Student: A glutamate beside a proline sits in the site where this antibody Fv meets its target, a bacterial DUF7336 domain-containing protein.

The target sequence is: MTHVYVLQHVHAALNGEEDIKLIGVYVTEADAQAAVSRLSQQPGFREHPEGFHISRYELNKDHWTEGFIGWDEALDES

The starting Fv is: VH: DVQLQESGPSLVKPSQTLSLTCSVTGDSVSTNLWSWIRKFPGNRLEYMGYVFLPDLLYYNPSLKSRISITRDTSKNQYYLDLNSVTTEDTATYYCANGGLAYWGQGTLVTVSA VL: DIVLTQSPATLSVTPGNSVSLSCRASQSIRHYLHWYQQKSHESPRLLIKYALRRESGIPSRFRGRGRGTRFRLSINSVETEDFGMYFCQQSDKFPYTFGGGTKLEIK

How should I read the mutations?

Tutor: Structures and outcomes alike are computed, judged at a predicted interface rather than measured. Binder residues carry HC for heavy chain or LC for light chain, numbered sequentially along each. Unprefixed residues, like that glutamate, Glu50, are the target's. Each variant is compared with the reference, the best design so far.

Student: After LC p.Phe94Tyr, is the Fv predicted to bind more or less avidly?

Tutor: More avidly, the prediction suggests. This CDR-L3 ring still rests against Pro49, and its new hydroxyl hydrogen-bonds to Glu50, which plausibly explains the gain. LC Tyr32 also picks up a hydrogen bond to His11. The mutation is carried forward.

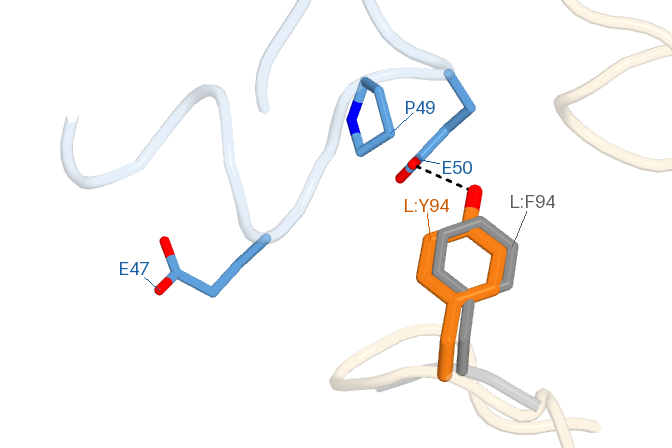
LC p.Phe94Tyr near Glu47, Pro49 and Glu50, with the old side chain gray, the new one orange and target residues blue. In every panel, a dashed line is a polar contact in that particular model; only those that persist from model to model count as bonds in the text.

Student: Tell me whether LC p.Tyr96Arg raises computed binding.

Tutor: It doesn't; predicted binding is flat. In CDR-L3, a hydrogen bond to Glu50 becomes a salt bridge, and arginine also bonds to the Glu47 backbone. The cost of burying a charge may cancel the benefit. The reference stands.

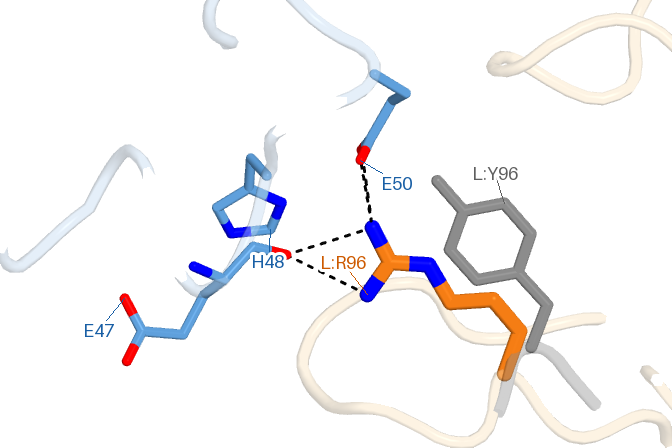
LC p.Tyr96Arg with Glu47, His48 and Glu50.

Student: What's the binding outcome of LC p.Tyr32Phe?

Tutor: No meaningful shift is predicted. This CDR-L1 ring loses its hydrogen bond to His11 and its contact with Ala12, but still lies against His11 and His48. The hydroxyl seems dispensable, though tyrosine stays.

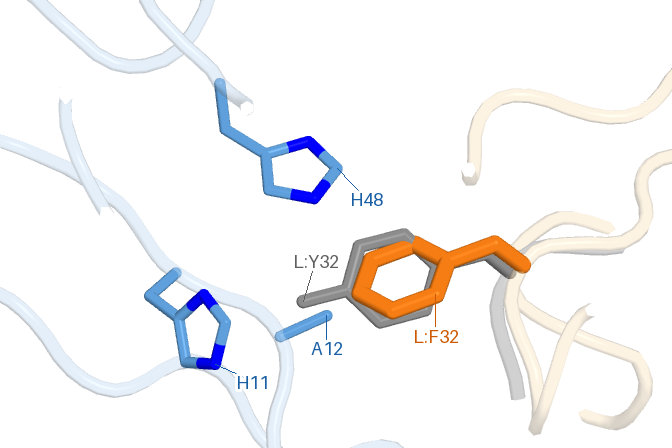
LC p.Tyr32Phe with His11, Ala12 and His48.

Student: Would one expect the HC p.Thr31Tyr variant to bind less well than the reference?

Tutor: No, comparable binding is expected. This CDR-H1 position keeps its contacts with Glu29 and Ile54, including a main-chain hydrogen bond to the latter, and now reaches Tyr5. That brings no clear gain, so the mutation is dropped.

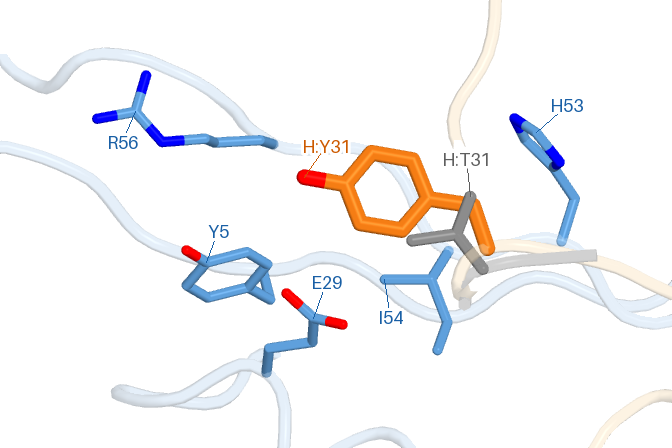
HC p.Thr31Tyr among Tyr5, Glu29, His53 and Ile54.

Student: Were the Fv to carry HC p.Thr31Leu, how would it fare?

Tutor: Likely better than the reference. Leucine also reaches Tyr5 while preserving threonine's contacts, and LC Arg53 now meets Gly16. Tyrosine touches the same residues without benefit, so the contacts alone don't explain this; perhaps a smaller aliphatic group fits more comfortably. This becomes the reference.

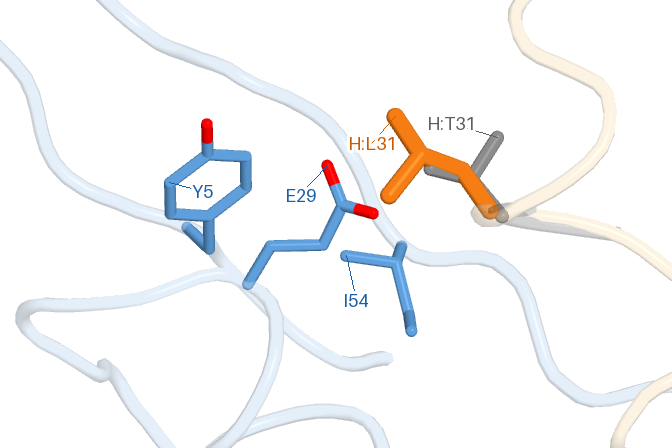
HC p.Thr31Leu with Tyr5, Glu29 and Ile54.

Student: After HC p.Gly98Asn, LC p.Arg30Thr and LC p.Tyr96Arg together, is predicted binding more or less avid?

Tutor: Less avid, as modelled. HC Asn98 in CDR-H3 bonds to the Glu50 backbone, LC Arg96 again pairs with Glu50, and LC Thr30 gives up a glancing contact with His48. Meanwhile LC Tyr94 loses its bond to Glu50. Crowding around that glutamate is possible, but no single mutation can be blamed, and none is kept.

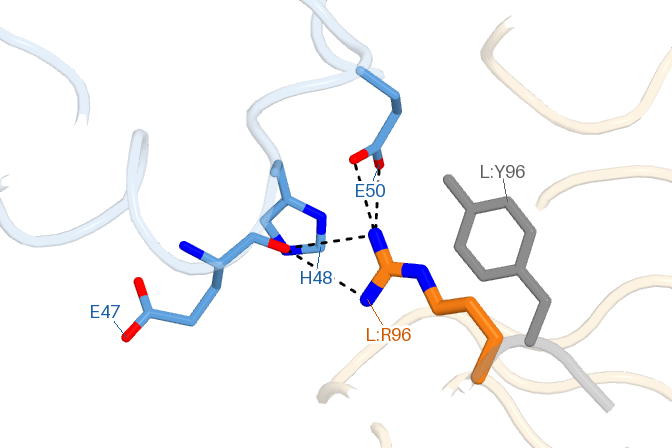
LC p.Tyr96Arg beside Glu47, His48 and Glu50.

Student: Does combining HC p.Gly99Leu, LC p.Arg30Thr and LC p.Arg53Ile raise modelled binding?

Tutor: It does in the prediction. HC Leu99 in CDR-H3 settles against Val10 and Glu50, where glycine makes no lasting contact. LC Ile53 in CDR-L2 gives up a salt bridge to Glu18 and lies along Glu17 and Glu18, while LC Thr30 stays clear of the target. In CDR-H1, HC Asp27 gains a hydrogen bond to His53, while those from HC Ser30 to Glu29 and HC Leu31 to Ile54 disappear. Added nonpolar packing may outweigh the losses, but credit belongs to the set. All three enter the reference.

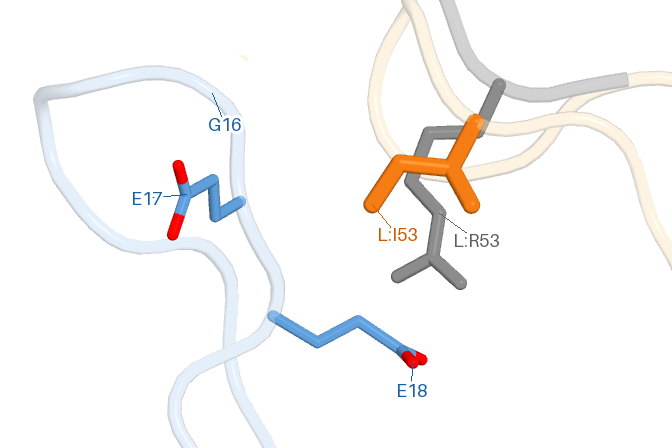
LC p.Arg53Ile with Gly16, Glu17 and Glu18.

Student: What's the outcome of LC p.Tyr96Arg on this background?

Tutor: No meaningful shift in computed binding. A salt bridge replaces tyrosine's hydrogen bond and packing with Glu50, and HC Leu99 slips off Val10. Glu50 seems about as well served by a neutral donor, so tyrosine remains.

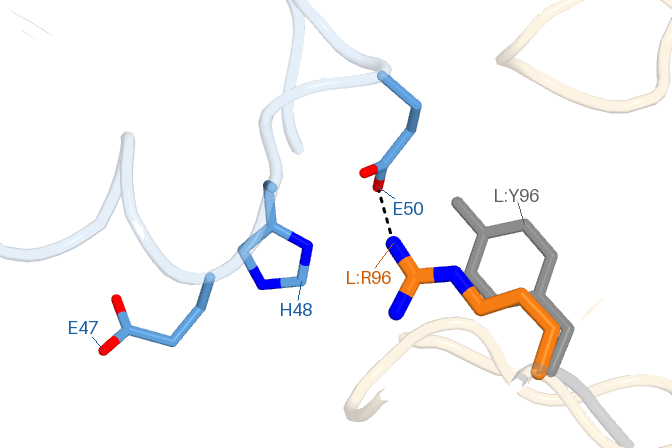
LC p.Tyr96Arg near Glu47, His48 and Glu50.

Student: Is a variant combining HC p.Leu56Gln, LC p.Tyr32Phe and LC p.Tyr50His expected to bind less well than the reference?

Tutor: Yes, the predicted binding is weaker. In CDR-H2, glutamine only grazes Ser40, which leucine sits against. In CDR-L2, histidine keeps Ala12 but loses His11 and Glu18. LC Phe32 cannot hydrogen-bond to His11, and HC Asp55 loses its bond to Ser37. Since LC p.Tyr32Phe alone is neutral on an earlier reference, suspicion leans toward the other two. The set is discarded.

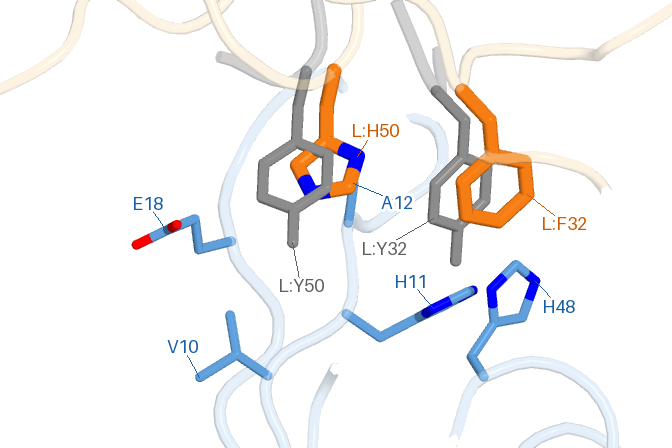
LC p.Tyr32Phe and LC p.Tyr50His with His11, Ala12, Glu18 and His48.

Student: Were the Fv to carry LC p.Tyr32Asn, how would it compare?

Tutor: Likely on par with the reference. Asparagine merely brushes His11 and His48, giving up tyrosine's hydrogen bond and ring packing. Together with the phenylalanine result, this suggests the position contributes less than its contacts imply. The reference is unchanged.

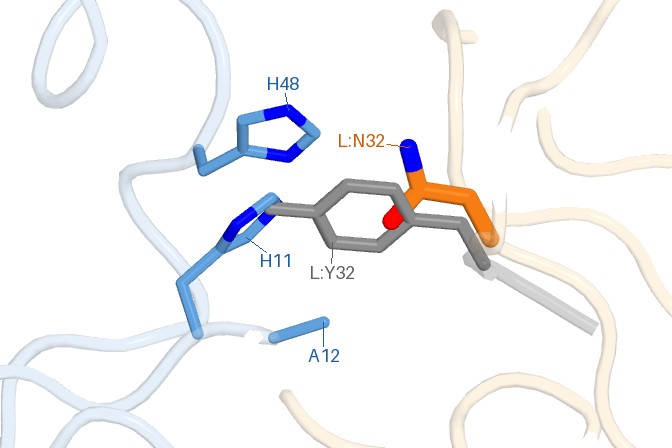
LC p.Tyr32Asn with His11, Ala12 and His48.

Student: After LC p.His31Tyr, is the Fv expected to bind more or less avidly?

Tutor: Apparently neither; modelled binding looks unchanged. The larger CDR-L1 ring extends its contact from Gly16 to Leu14 and Asn15, while LC Tyr32 loses its bond to His11. Covering more of this target loop seems to earn little, and histidine stays.

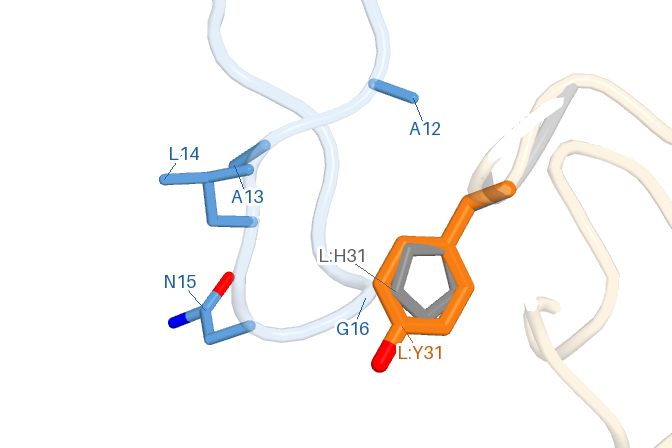
LC p.His31Tyr beside the target stretch from Ala12 to Gly16.

Student: Say whether HC p.Leu53Phe raises computed binding.

Tutor: It doesn't; it lowers predicted binding. Either side chain lies against Gln33 and Val36 on the target helix, but with phenylalanine, the CDR-H2 neighbours HC Asp55 and HC Leu56 lose Ser37 and Ser40 respectively. The bulkier ring may push the loop away. Leucine is retained.

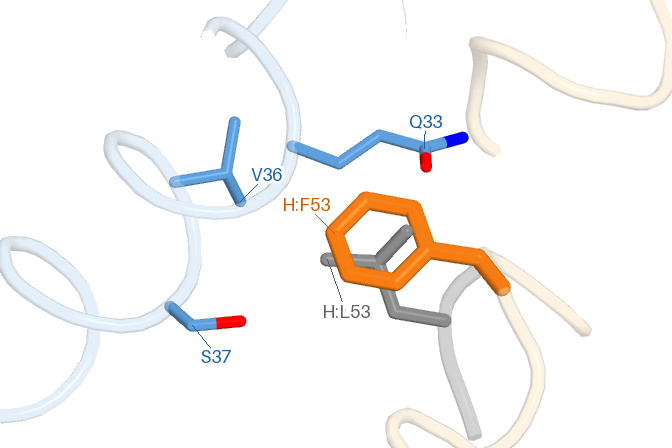
HC p.Leu53Phe with Gln33, Val36 and Ser37.

Student: What comes of HC p.Ser30Asn, HC p.Tyr50Arg and HC p.Phe52Leu together?

Tutor: A reduction in predicted binding. HC Asn30 adds hydrogen bonds to Glu29 and Gln33. However, HC Arg50 scarcely reaches Pro49, where tyrosine rests, and HC Leu52 keeps only a trace of the ring's contact with Val36, losing Pro49 and the target's Phe52. The bonds from LC Tyr94 to Glu50 and HC Asp55 to Ser37 also go. The new polar contacts probably cannot repay the lost aromatic packing. The reference holds.

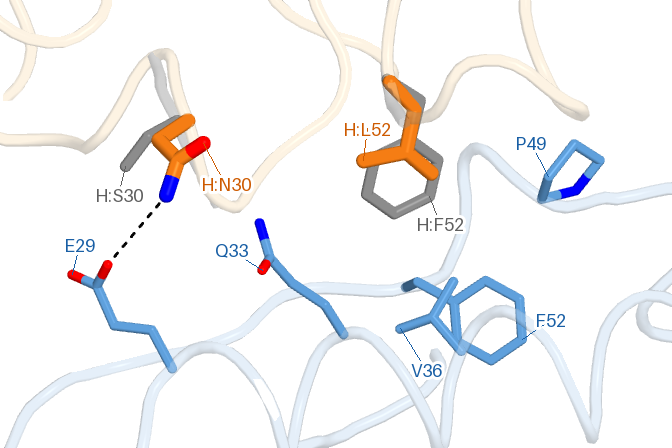
HC p.Ser30Asn and HC p.Phe52Leu with the target's Glu29, Gln33, Val36, Pro49 and Phe52.

Student: Would one expect a variant with HC p.Leu31Thr, HC p.Asn32Lys and LC p.Tyr94Leu to bind less well?

Tutor: Yes, the expected binding is far weaker. HC Thr31 regains the main-chain bond to Ile54 but leaves Tyr5, Glu29 and Gln33. HC Lys32 touches His53 without asparagine's hydrogen bonds to it and the Ile54 backbone. LC Leu94 loses hold of Pro49 and Glu50. Disturbing separate patches at once may explain the size of the drop. None is adopted.

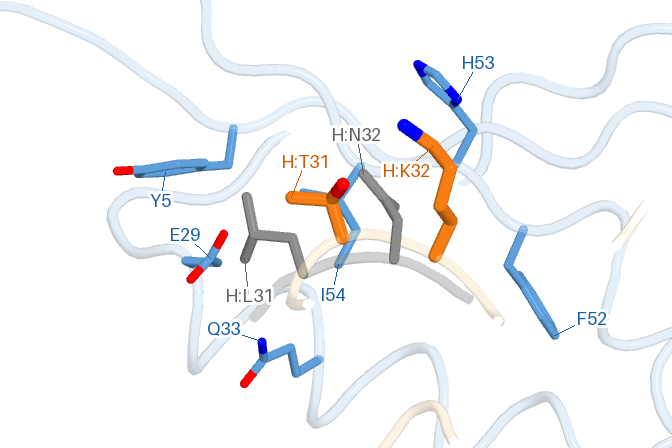
HC p.Leu31Thr and HC p.Asn32Lys with Tyr5, Glu29, Gln33, His53 and Ile54.

Student: How would an Fv carrying LC p.Tyr50Arg fare?

Tutor: Likely worse than the reference. Arginine gains a salt bridge to Glu18 and a hydrogen bond to the Gly16 backbone, but loses the ring's contact with His11, and some CDR-H1 contacts lapse. Histidine here also loses His11, so tyrosine's shape may matter more than charge pairing. Tyrosine stays.

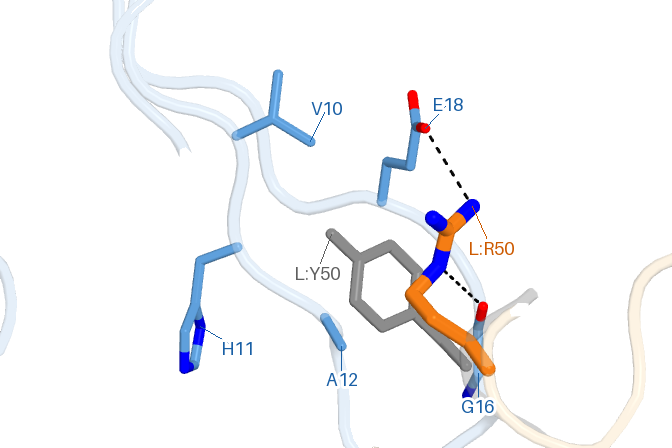
LC p.Tyr50Arg with His11, Ala12, Gly16 and Glu18.

Student: Which design is best overall?

Tutor: The one carrying HC p.Thr31Leu, HC p.Gly99Leu, LC p.Arg30Thr, LC p.Arg53Ile and LC p.Phe94Tyr. It is predicted to bind far better than the start, with moderate confidence in the modelled interface.

Its sequence is: VH: DVQLQESGPSLVKPSQTLSLTCSVTGDSVSLNLWSWIRKFPGNRLEYMGYVFLPDLLYYNPSLKSRISITRDTSKNQYYLDLNSVTTEDTATYYCANGLLAYWGQGTLVTVSA VL: DIVLTQSPATLSVTPGNSVSLSCRASQSITHYLHWYQQKSHESPRLLIKYALIRESGIPSRFRGRGRGTRFRLSINSVETEDFGMYFCQQSDKYPYTFGGGTKLEIK

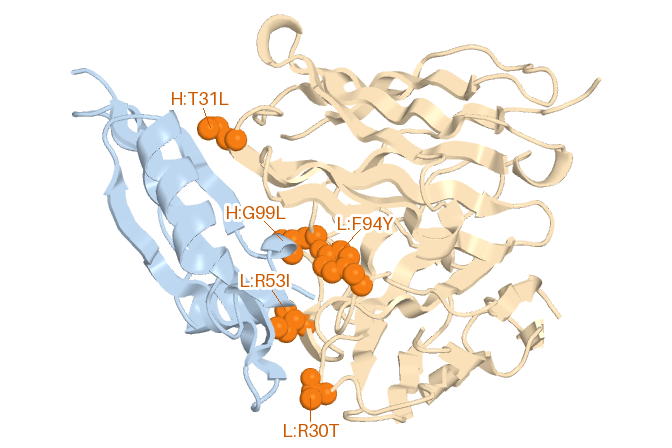
The whole complex, with the target pale blue, the binder pale orange and side chains differing from the start as orange spheres.

Student: What does this target want from a binder?

Tutor: The predictions favor well-fitted nonpolar packing with neutral hydrogen-bond donors. The clearest evidence is for LC Tyr94, offering Pro49 a ring and Glu50 a hydroxyl, and for aliphatic HC Leu31 by Tyr5 and Ile54. Single mutations also support keeping HC Leu53 against the helix and LC Tyr50 against His11.

From combined mutations only, the predictions favor hydrophobic HC Leu99, HC Leu56 and LC Ile53, aromatic HC Tyr50 and HC Phe52 around Pro49, and HC Asn32 bonding to His53. LC positions 31, 32 and 96 tolerate the replacements tried singly.

The predictions argue against a bulky ring at HC position 53 and, tentatively, against crowding Glu50. They also discourage trading a ring for arginine just because a glutamate is near: those salt bridges form in the models without improving predicted binding.